Substitutions in an antibody Fv against an Actinomycetota protein

The target was a hypothetical protein from Actinomycetota, or possibly one domain of it. Its binding site spanned helices, loops and a little strand, mixing charged side chains with hydrophobic patches and exposed backbone.

Target sequence: MHNSLFNTTQETATRLTLCLPLLSRPSTIDEIAAIDLTATYMKAFGFGQHNLHGDGPHALAEYDARRKRVQAGLAQLVIIGAATVDSTCLFYRATPECFQYSEALHGDYATSYRRAVQLLAEEDYEDIMNRITKENNQL

Starting antibody Fv: VH: QVELVQSGAEVKKPGESLKISCKGSGYTFTFNRTGWVRQAPGKGLEWMGIIYNRDGITRYSPSFQGQVTISADKSISTAYLQWSSLKASDTAMYYCATTTEEVRTLAYWGQGTLVTVSS VL: DIALTQPASVSGSPGQSITISCTGTSSNLGGRNFVSWYQQHPGKAPKLMIYDDSNRPSGVSNRFSGSKSGNTASLTISGLQAEDEADYYCSSPKNFSMILVFGGGTKLTVL

Co-folded model of the target and the binder:
Amino acid sequence: MHNSLFNTTQETATRLTLCLPLLSRPSTIDEIAAIDLTATYMKAFGFGQHNLHGDGPHALAEYDARRKRVQAGLAQLVIIGAATVDSTCLFYRATPECFQYSEALHGDYATSYRRAVQLLAEEDYEDIMNRITKENNQL
Amino acid sequence: QVELVQSGAEVKKPGESLKISCKGSGYTFTFNRTGWVRQAPGKGLEWMGIIYNRDGITRYSPSFQGQVTISADKSISTAYLQWSSLKASDTAMYYCATTTEEVRTLAYWGQGTLVTVSS
Amino acid sequence: DIALTQPASVSGSPGQSITISCTGTSSNLGGRNFVSWYQQHPGKAPKLMIYDDSNRPSGVSNRFSGSKSGNTASLTISGLQAEDEADYYCSSPKNFSMILVFGGGTKLTVL
């Protein structure tokens, strides 16, 4: 389903249902935000051929805003039982329910987003952040 | 009960091709990843690579990039490791292993497939 | 890209506690990557004993415990038993990826 790709908290929480089951490890808000931002702008950050959220290169402001939305989205996932956070309050992971919620999501956007996250989950976080920083400096 | 059953031992000559299999049961194959690990005789464990079972995306250790092909057939919950041209140095035990939803590393392992390559 | 360093062997008597170390770098064991530990008896497949630094999978005895501090992980086996005699491997992702690095392995002998 192609919809208006808004980054509301609800839309971010839905996207994170797709993201968390694909991660290789419990992850911080910063790591999840970097993956989520890059997955929605794969072309802009040099990892793919298409941007899911349009072709504008506003990555600096987008990262800070994205992080806030990811934080709020993760909190919603914890409330509904799709995510847990560890005892240090740093590392989030998918619950079994998250895998089931994710499997129910279909369409071209979900397929493209899953593929993007799968590619990024194996990248070095520092390399991802370096590309985000580089794109911000070129603005 | 999570179980990985690998294909049987192989005796091959240099230059021959080979495809070994790893069939999983007792878990949701498409939620998980299958990894391959080599163990040369008397040596330690060596990471070869992984496949994301749902979408077929692969990642290889630099030492094995271009040397083997990892693939999966999700309709039968089976992953494969394949050589186009075996070398004597490929003589080793080969293990597959899977993640689970709770354990995102190598949670369960197959019994191993011994591959012997000699002239 | 530096291998994880483990002692080649350790030994202990039944009932003792022993610790196996695994030392790496900030790129594999440091802070953000989690260590796993595998037990391998001769002729058998490896078995996961510890994941995410300190978690035991279902069916693994609470005599096995894991910890990590800085670039060093430790597997501790308390109440050592004859069946604990095996090779032990640590493993960690490289730079937050599923490209894993294995330690060279430690042979545990129970005397």

Binder residues carry H: for the heavy chain or L: for the light chain, and target residues have no prefix. Numbering is sequential along each chain. Each round tested a substitution on the baseline, the best design up to that point. All structures and changes in binding described here were computed, and none was measured.

Round 1 tested H:Y52R in CDR-H2, where the tyrosine lay against Q118 and hydrogen-bonded to E122. Predicted affinity fell sharply, and the tyrosine stayed. The variant could not be placed reliably on the target, so its contacts offered no explanation. A nearby glutamate was apparently not enough to make arginine suitable here.

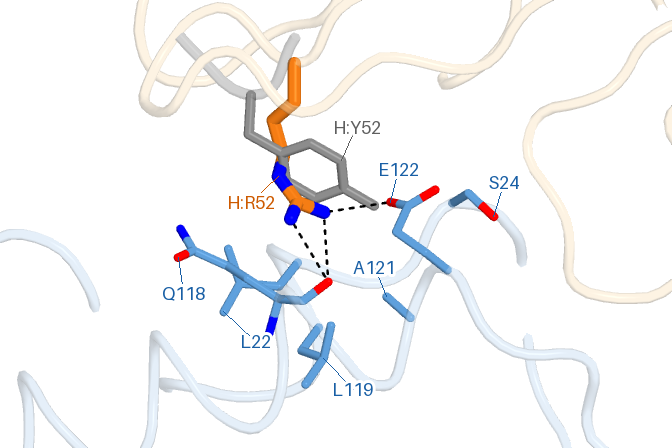
H:Y52R, with the old side chain in gray, the new one in orange and target residues including L22, Q118 and E122 in blue. The close-ups each come from a single predicted structure, whose polar contacts are dashed; the text counts only contacts that most of the models share.

Round 2 made L:F96R in CDR-L3, replacing a ring that rested on R25 and Y125. Predicted affinity hardly moved, and the baseline was kept. The arginine touched both residues and added a salt bridge to D124, but it also brought its positive charge close to R25. The attraction and repulsion may have cancelled.

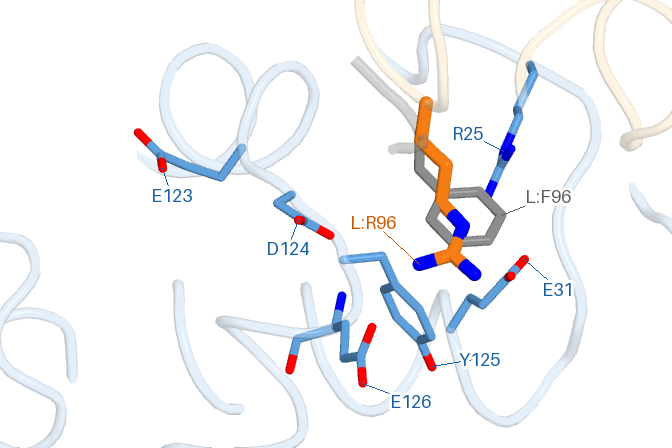
L:F96R near target residues R25, D124 and Y125.

In round 3, H:F31I changed a CDR-H1 phenylalanine that contacted F99 and E103. The variant matched the baseline in silico and was not carried forward. Isoleucine kept only the E103 contact, while L:F34 gained contact with R93 and the L:F96 backbone bonded to S24. Either the contact with F99 mattered little, or these gains made up for it.

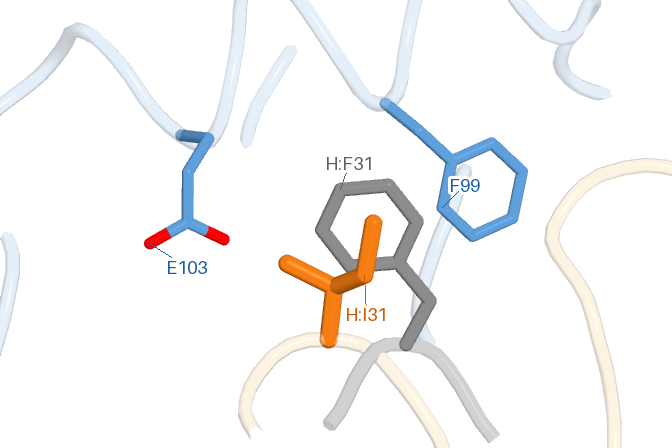
H:F31I beside target residues F99 and E103.

Round 4 tried H:I57F in CDR-H2, where the isoleucine leaned on Q118. Predicted affinity increased, and this variant became the baseline. The ring lay across R115, Q118 and L119 on a target helix. Around it, salt bridges formed from H:D55 to R115 and from H:R59 to E122, and H:Y52 met L22, although H:Y52 and L:M98 lost interactions with E122. The benefit could have come from the broader side chain, the rearranged neighbours or both.

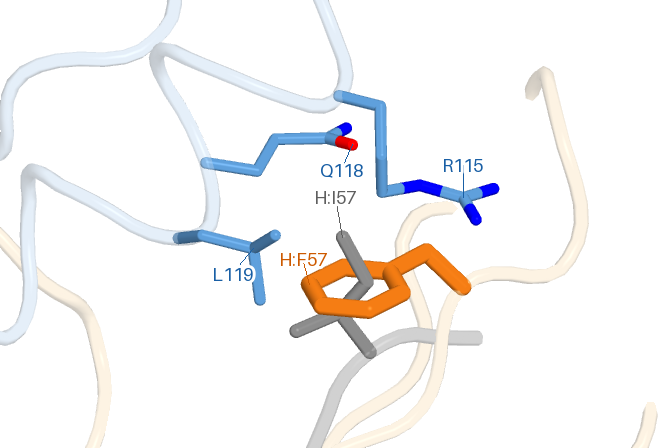
H:I57F with target residues R115, Q118 and L119.

Round 5 introduced L:K94A, shortening a CDR-L3 lysine that only grazed A121 and E122. The variant underperformed in silico and was dropped. Alanine made no stable contact, and the bridge from H:D55 to R115 disappeared, while H:R33 and L:M98 picked up S24. The lysine may have supplied a longer-range attraction to the acidic stretch from E122 to D124, which would not require close packing.

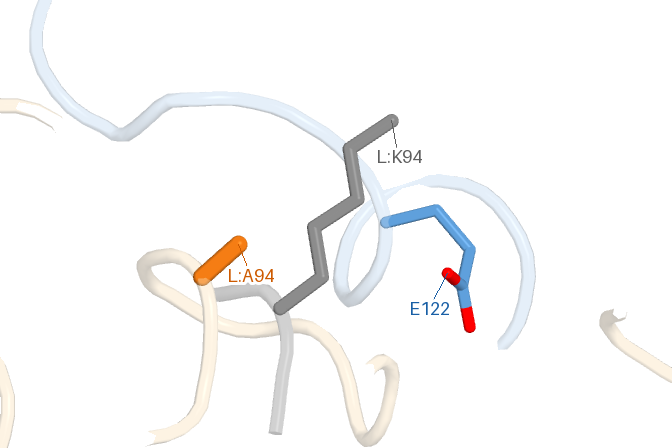
L:K94A near target residue E122.

The substitution in round 6 was L:F96P. In the current baseline, this phenylalanine sat among R25, E31, I35, A121 and Y125, with its backbone hydrogen-bonded to S24 and A121. Predicted affinity decreased, so phenylalanine was retained. Proline merely brushed D124, and the adjacent L:N95 lost its hold on E122. Proline has no backbone NH and restricts a loop's shape. Since arginine had been tolerated here, the loss probably owed more to the backbone than to the missing aromatic ring.

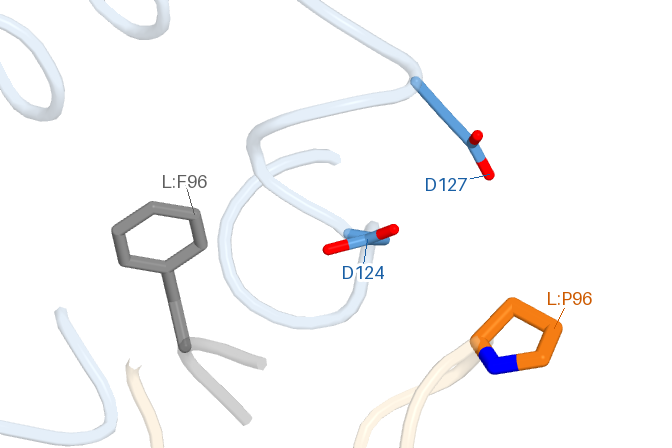
L:F96P, with the old binder laid onto the new pose, near target residues D124 and D127.

Round 7 examined L:N95D. The asparagine ran alongside E122, E123 and D124 and hydrogen-bonded to the backbone of E122. The change was expected to hurt binding and was not kept. Aspartate made a backbone hydrogen bond to R25 but placed its negative charge near D124, and L:F96 lost its bonds to the backbones of S24 and A121. A neutral amide that can donate a hydrogen bond likely suited this acidic stretch better than another acid.

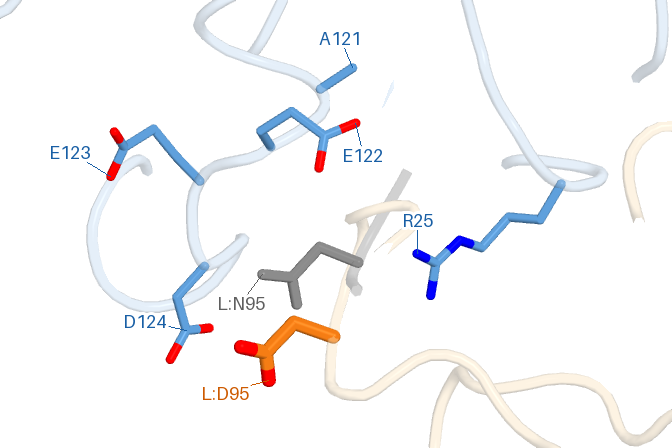
L:N95D among target residues R25, E122, E123 and D124.

Round 8 tested H:R33W in CDR-H1, where the arginine touched L22 and hydrogen-bonded to its backbone. Predicted affinity rose sharply, making H:R33W + H:I57F the baseline. The contacts did not explain the gain. Tryptophan only skimmed Q118, and although L:M98 gained S24, both H:Y52 and H:D55 lost interactions with Q118. The bridge from H:D55 to R115 also went, suggesting it was dispensable. Perhaps tryptophan supported the neighbouring loops, or avoided the cost of partly burying a charge beside L22.

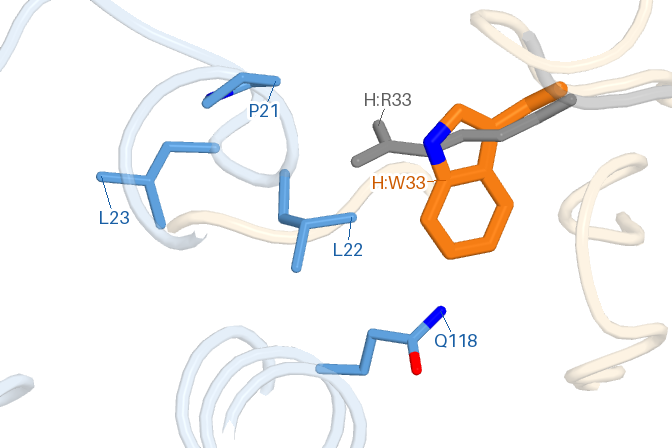
H:R33W with target residues P21, L22, L23 and Q118.

In round 9, H:F57L replaced the ring that now rested on Q118 and L119. Predicted affinity was essentially unchanged, and phenylalanine stayed. Leucine reached only Q118, as isoleucine once had, while H:W33 settled against L22. That new contact may have compensated, but the result cautioned against crediting the gain in round 4 to the ring's reach alone.

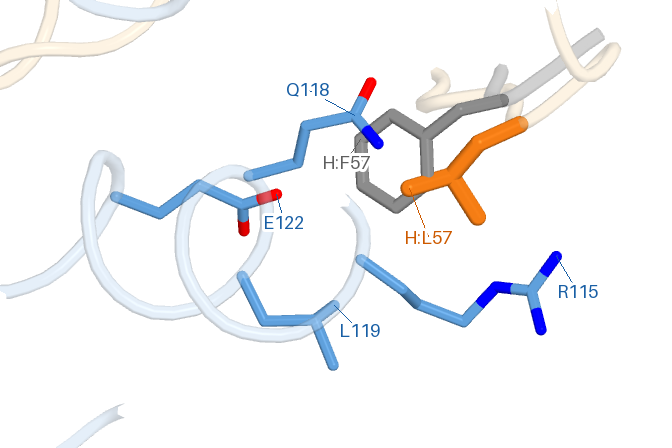
H:F57L near target residues R115, Q118, L119 and E122.

Round 10 made L:M98Q in CDR-L3, where the methionine lay against S24. The variant performed about as well as the baseline in silico and was not adopted. Glutamine made only glancing contact with L22, L23 and S24, which suggested that the methionine's packing contributed little.

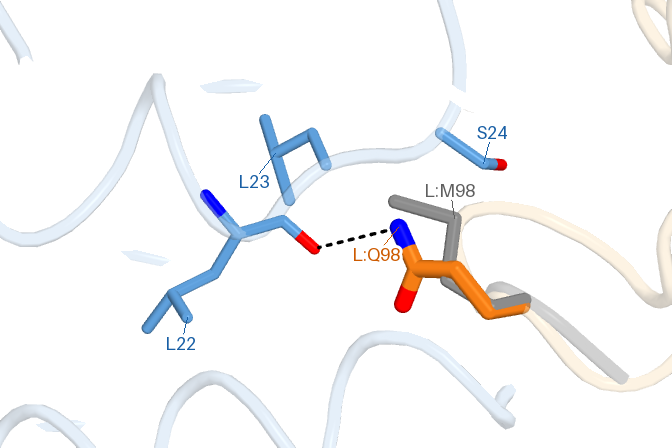
L:M98Q beside target residues L22, L23 and S24.

Round 11 tried H:F57W, enlarging the ring that contacted Q118 and L119. Predicted affinity held level, leaving the baseline in place. Tryptophan kept both contacts and added R115, and H:W33 again met L22. With leucine, phenylalanine and tryptophan all comparable in this background, covering more of the helix seemed to bring no further benefit.

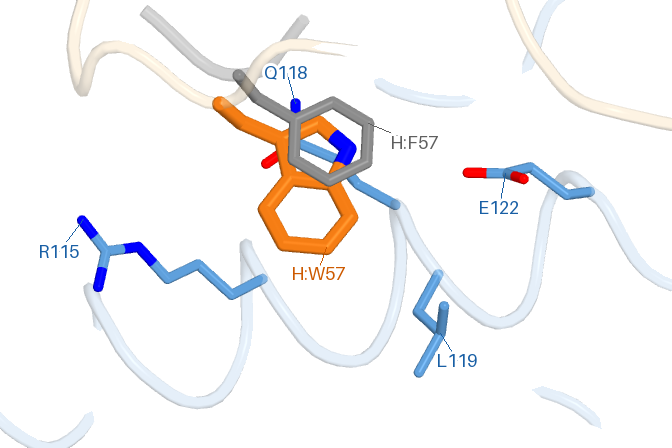
H:F57W with target residues R115, Q118, L119 and E122.

Round 12 introduced L:S97N in CDR-L3. The serine nestled against A121 and E122, and its backbone hydrogen-bonded to S24 and A121. Predicted affinity fell, and serine was kept. Asparagine made the same contacts, so these did not account for the decline. The larger side chain may have crowded a loop lying very close to the target.

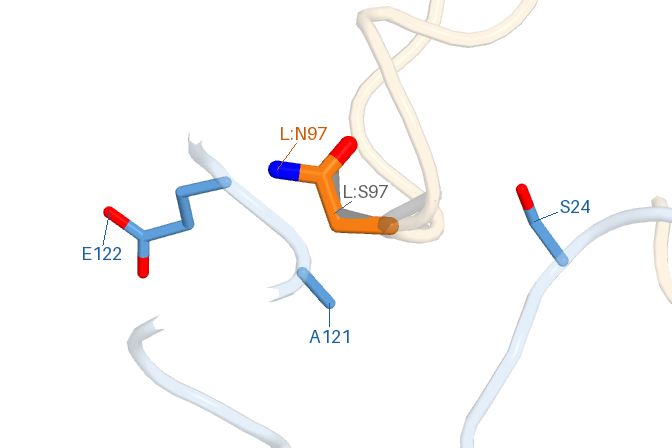
L:S97N near target residues S24, A121 and E122.

In round 13, H:D55S removed the charge from a CDR-H2 residue that scarcely reached Q118. The substitution was expected neither to help nor to hurt, and the baseline stood. Serine was just as peripheral, and elsewhere L:R32 lost contact with F91. The aspartate's bridge to R115 was already absent, so there was probably little to lose.

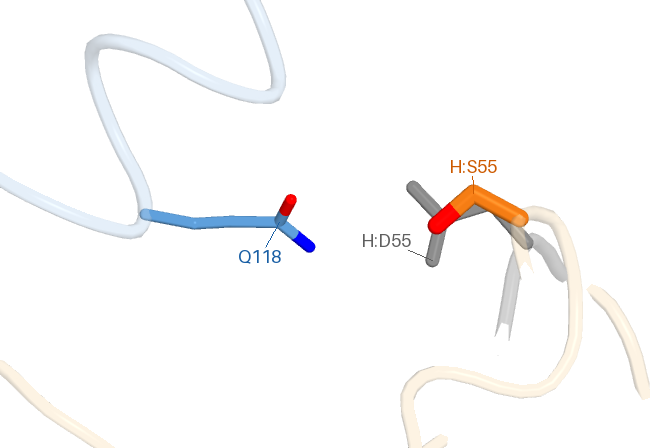
H:D55S beside target residue Q118.

Round 14 tested L:R32I in CDR-L1. The arginine formed a salt bridge with E31, lay against E31 and F91, and hydrogen-bonded to the backbone of P26. Its own backbone bonded to R25, whose positive charge was close by. The variant underperformed by a wide margin in silico and was discarded. No dependable model of the complex emerged, but a branched, nonpolar side chain could not have replaced the bonds to E31 and P26, which may explain the drop.

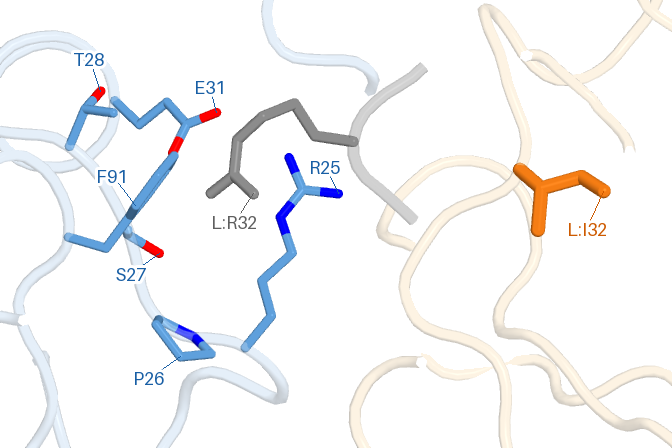
L:R32I, with the variant laid onto the earlier design's pose, near target residues R25, P26, E31 and F91.

Round 15 made L:R32N, replacing the same arginine beside R25, P26, E31 and F91. Predicted affinity stayed about the same, and arginine remained. Asparagine hydrogen-bonded to E31, touched F91 and kept the backbone bond to R25. Taken with the isoleucine result, this suggested that a polar partner for E31 mattered more than a positive charge. Less repulsion from R25 may also have offset the lost salt bridge.

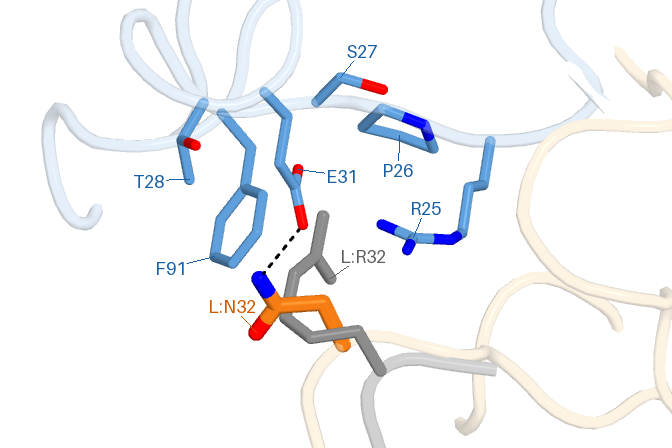
L:R32N with target residues R25, P26, E31 and F91.

Round 16 examined L:S97Q, at the serine that sat against A121 and E122 with backbone bonds to S24 and A121. Predicted affinity decreased steeply, and the baseline was unchanged. Glutamine preserved those contacts and added a hydrogen bond to the backbone of Q118, while H:D55 also bonded to Q118, so the contacts gave no reason for the loss. The worsening from serine to asparagine to glutamine pointed to a size limit that extra hydrogen bonds could not overcome.

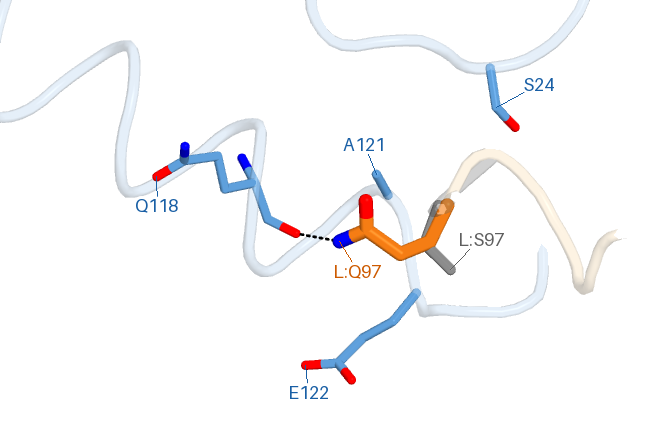
L:S97Q among target residues S24, Q118, A121 and E122.

The best design of the series was H:R33W + H:I57F, which far outperformed the starting Fv in silico and had a confidently modelled interface.

Final sequence: VH: QVELVQSGAEVKKPGESLKISCKGSGYTFTFNWTGWVRQAPGKGLEWMGIIYNRDGFTRYSPSFQGQVTISADKSISTAYLQWSSLKASDTAMYYCATTTEEVRTLAYWGQGTLVTVSS VL: DIALTQPASVSGSPGQSITISCTGTSSNLGGRNFVSWYQQHPGKAPKLMIYDDSNRPSGVSNRFSGSKSGNTASLTISGLQAEDEADYYCSSPKNFSMILVFGGGTKLTVL

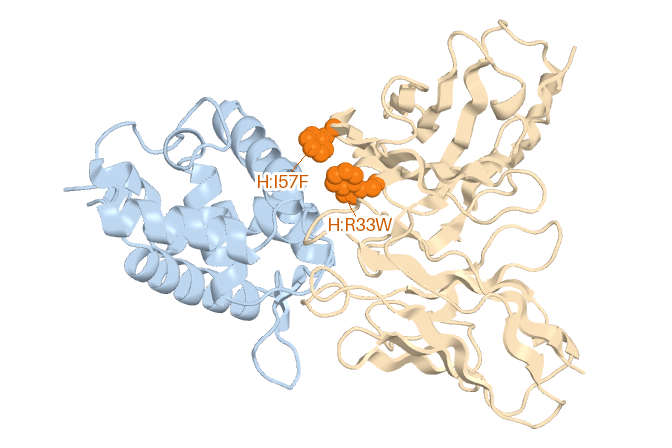
The whole final complex, with the target in pale blue, the binder in pale orange and the side chains of H:R33W + H:I57F as orange spheres.

On the heavy chain, the predictions favored tryptophan over arginine at H:33 and phenylalanine over isoleucine at H:57, facing Q118 and L119. With H:W33 present, leucine or tryptophan served about equally at H:57. Tyrosine was strongly preferred to arginine at H:52. The modelled interface also included salt bridges from H:R54 to E103 and from H:R59 to E122, along with CDR-H3 contacts around P21, R93 and F99, though no substitution tested these. H:31 and H:55 each tolerated the one replacement tried.

On the light chain, the predictions favored a CDR-L3 whose backbone could lie against S24 and A121, with a small serine at L:97, a neutral amide at L:95 and lysine rather than alanine at L:94. Phenylalanine or arginine fitted at L:96, and methionine or glutamine at L:98. At L:32, they favored a polar side chain able to bond to E31, such as arginine or asparagine. The choices to avoid were isoleucine at L:32, an acid at L:95, proline at L:96 and added bulk at L:97.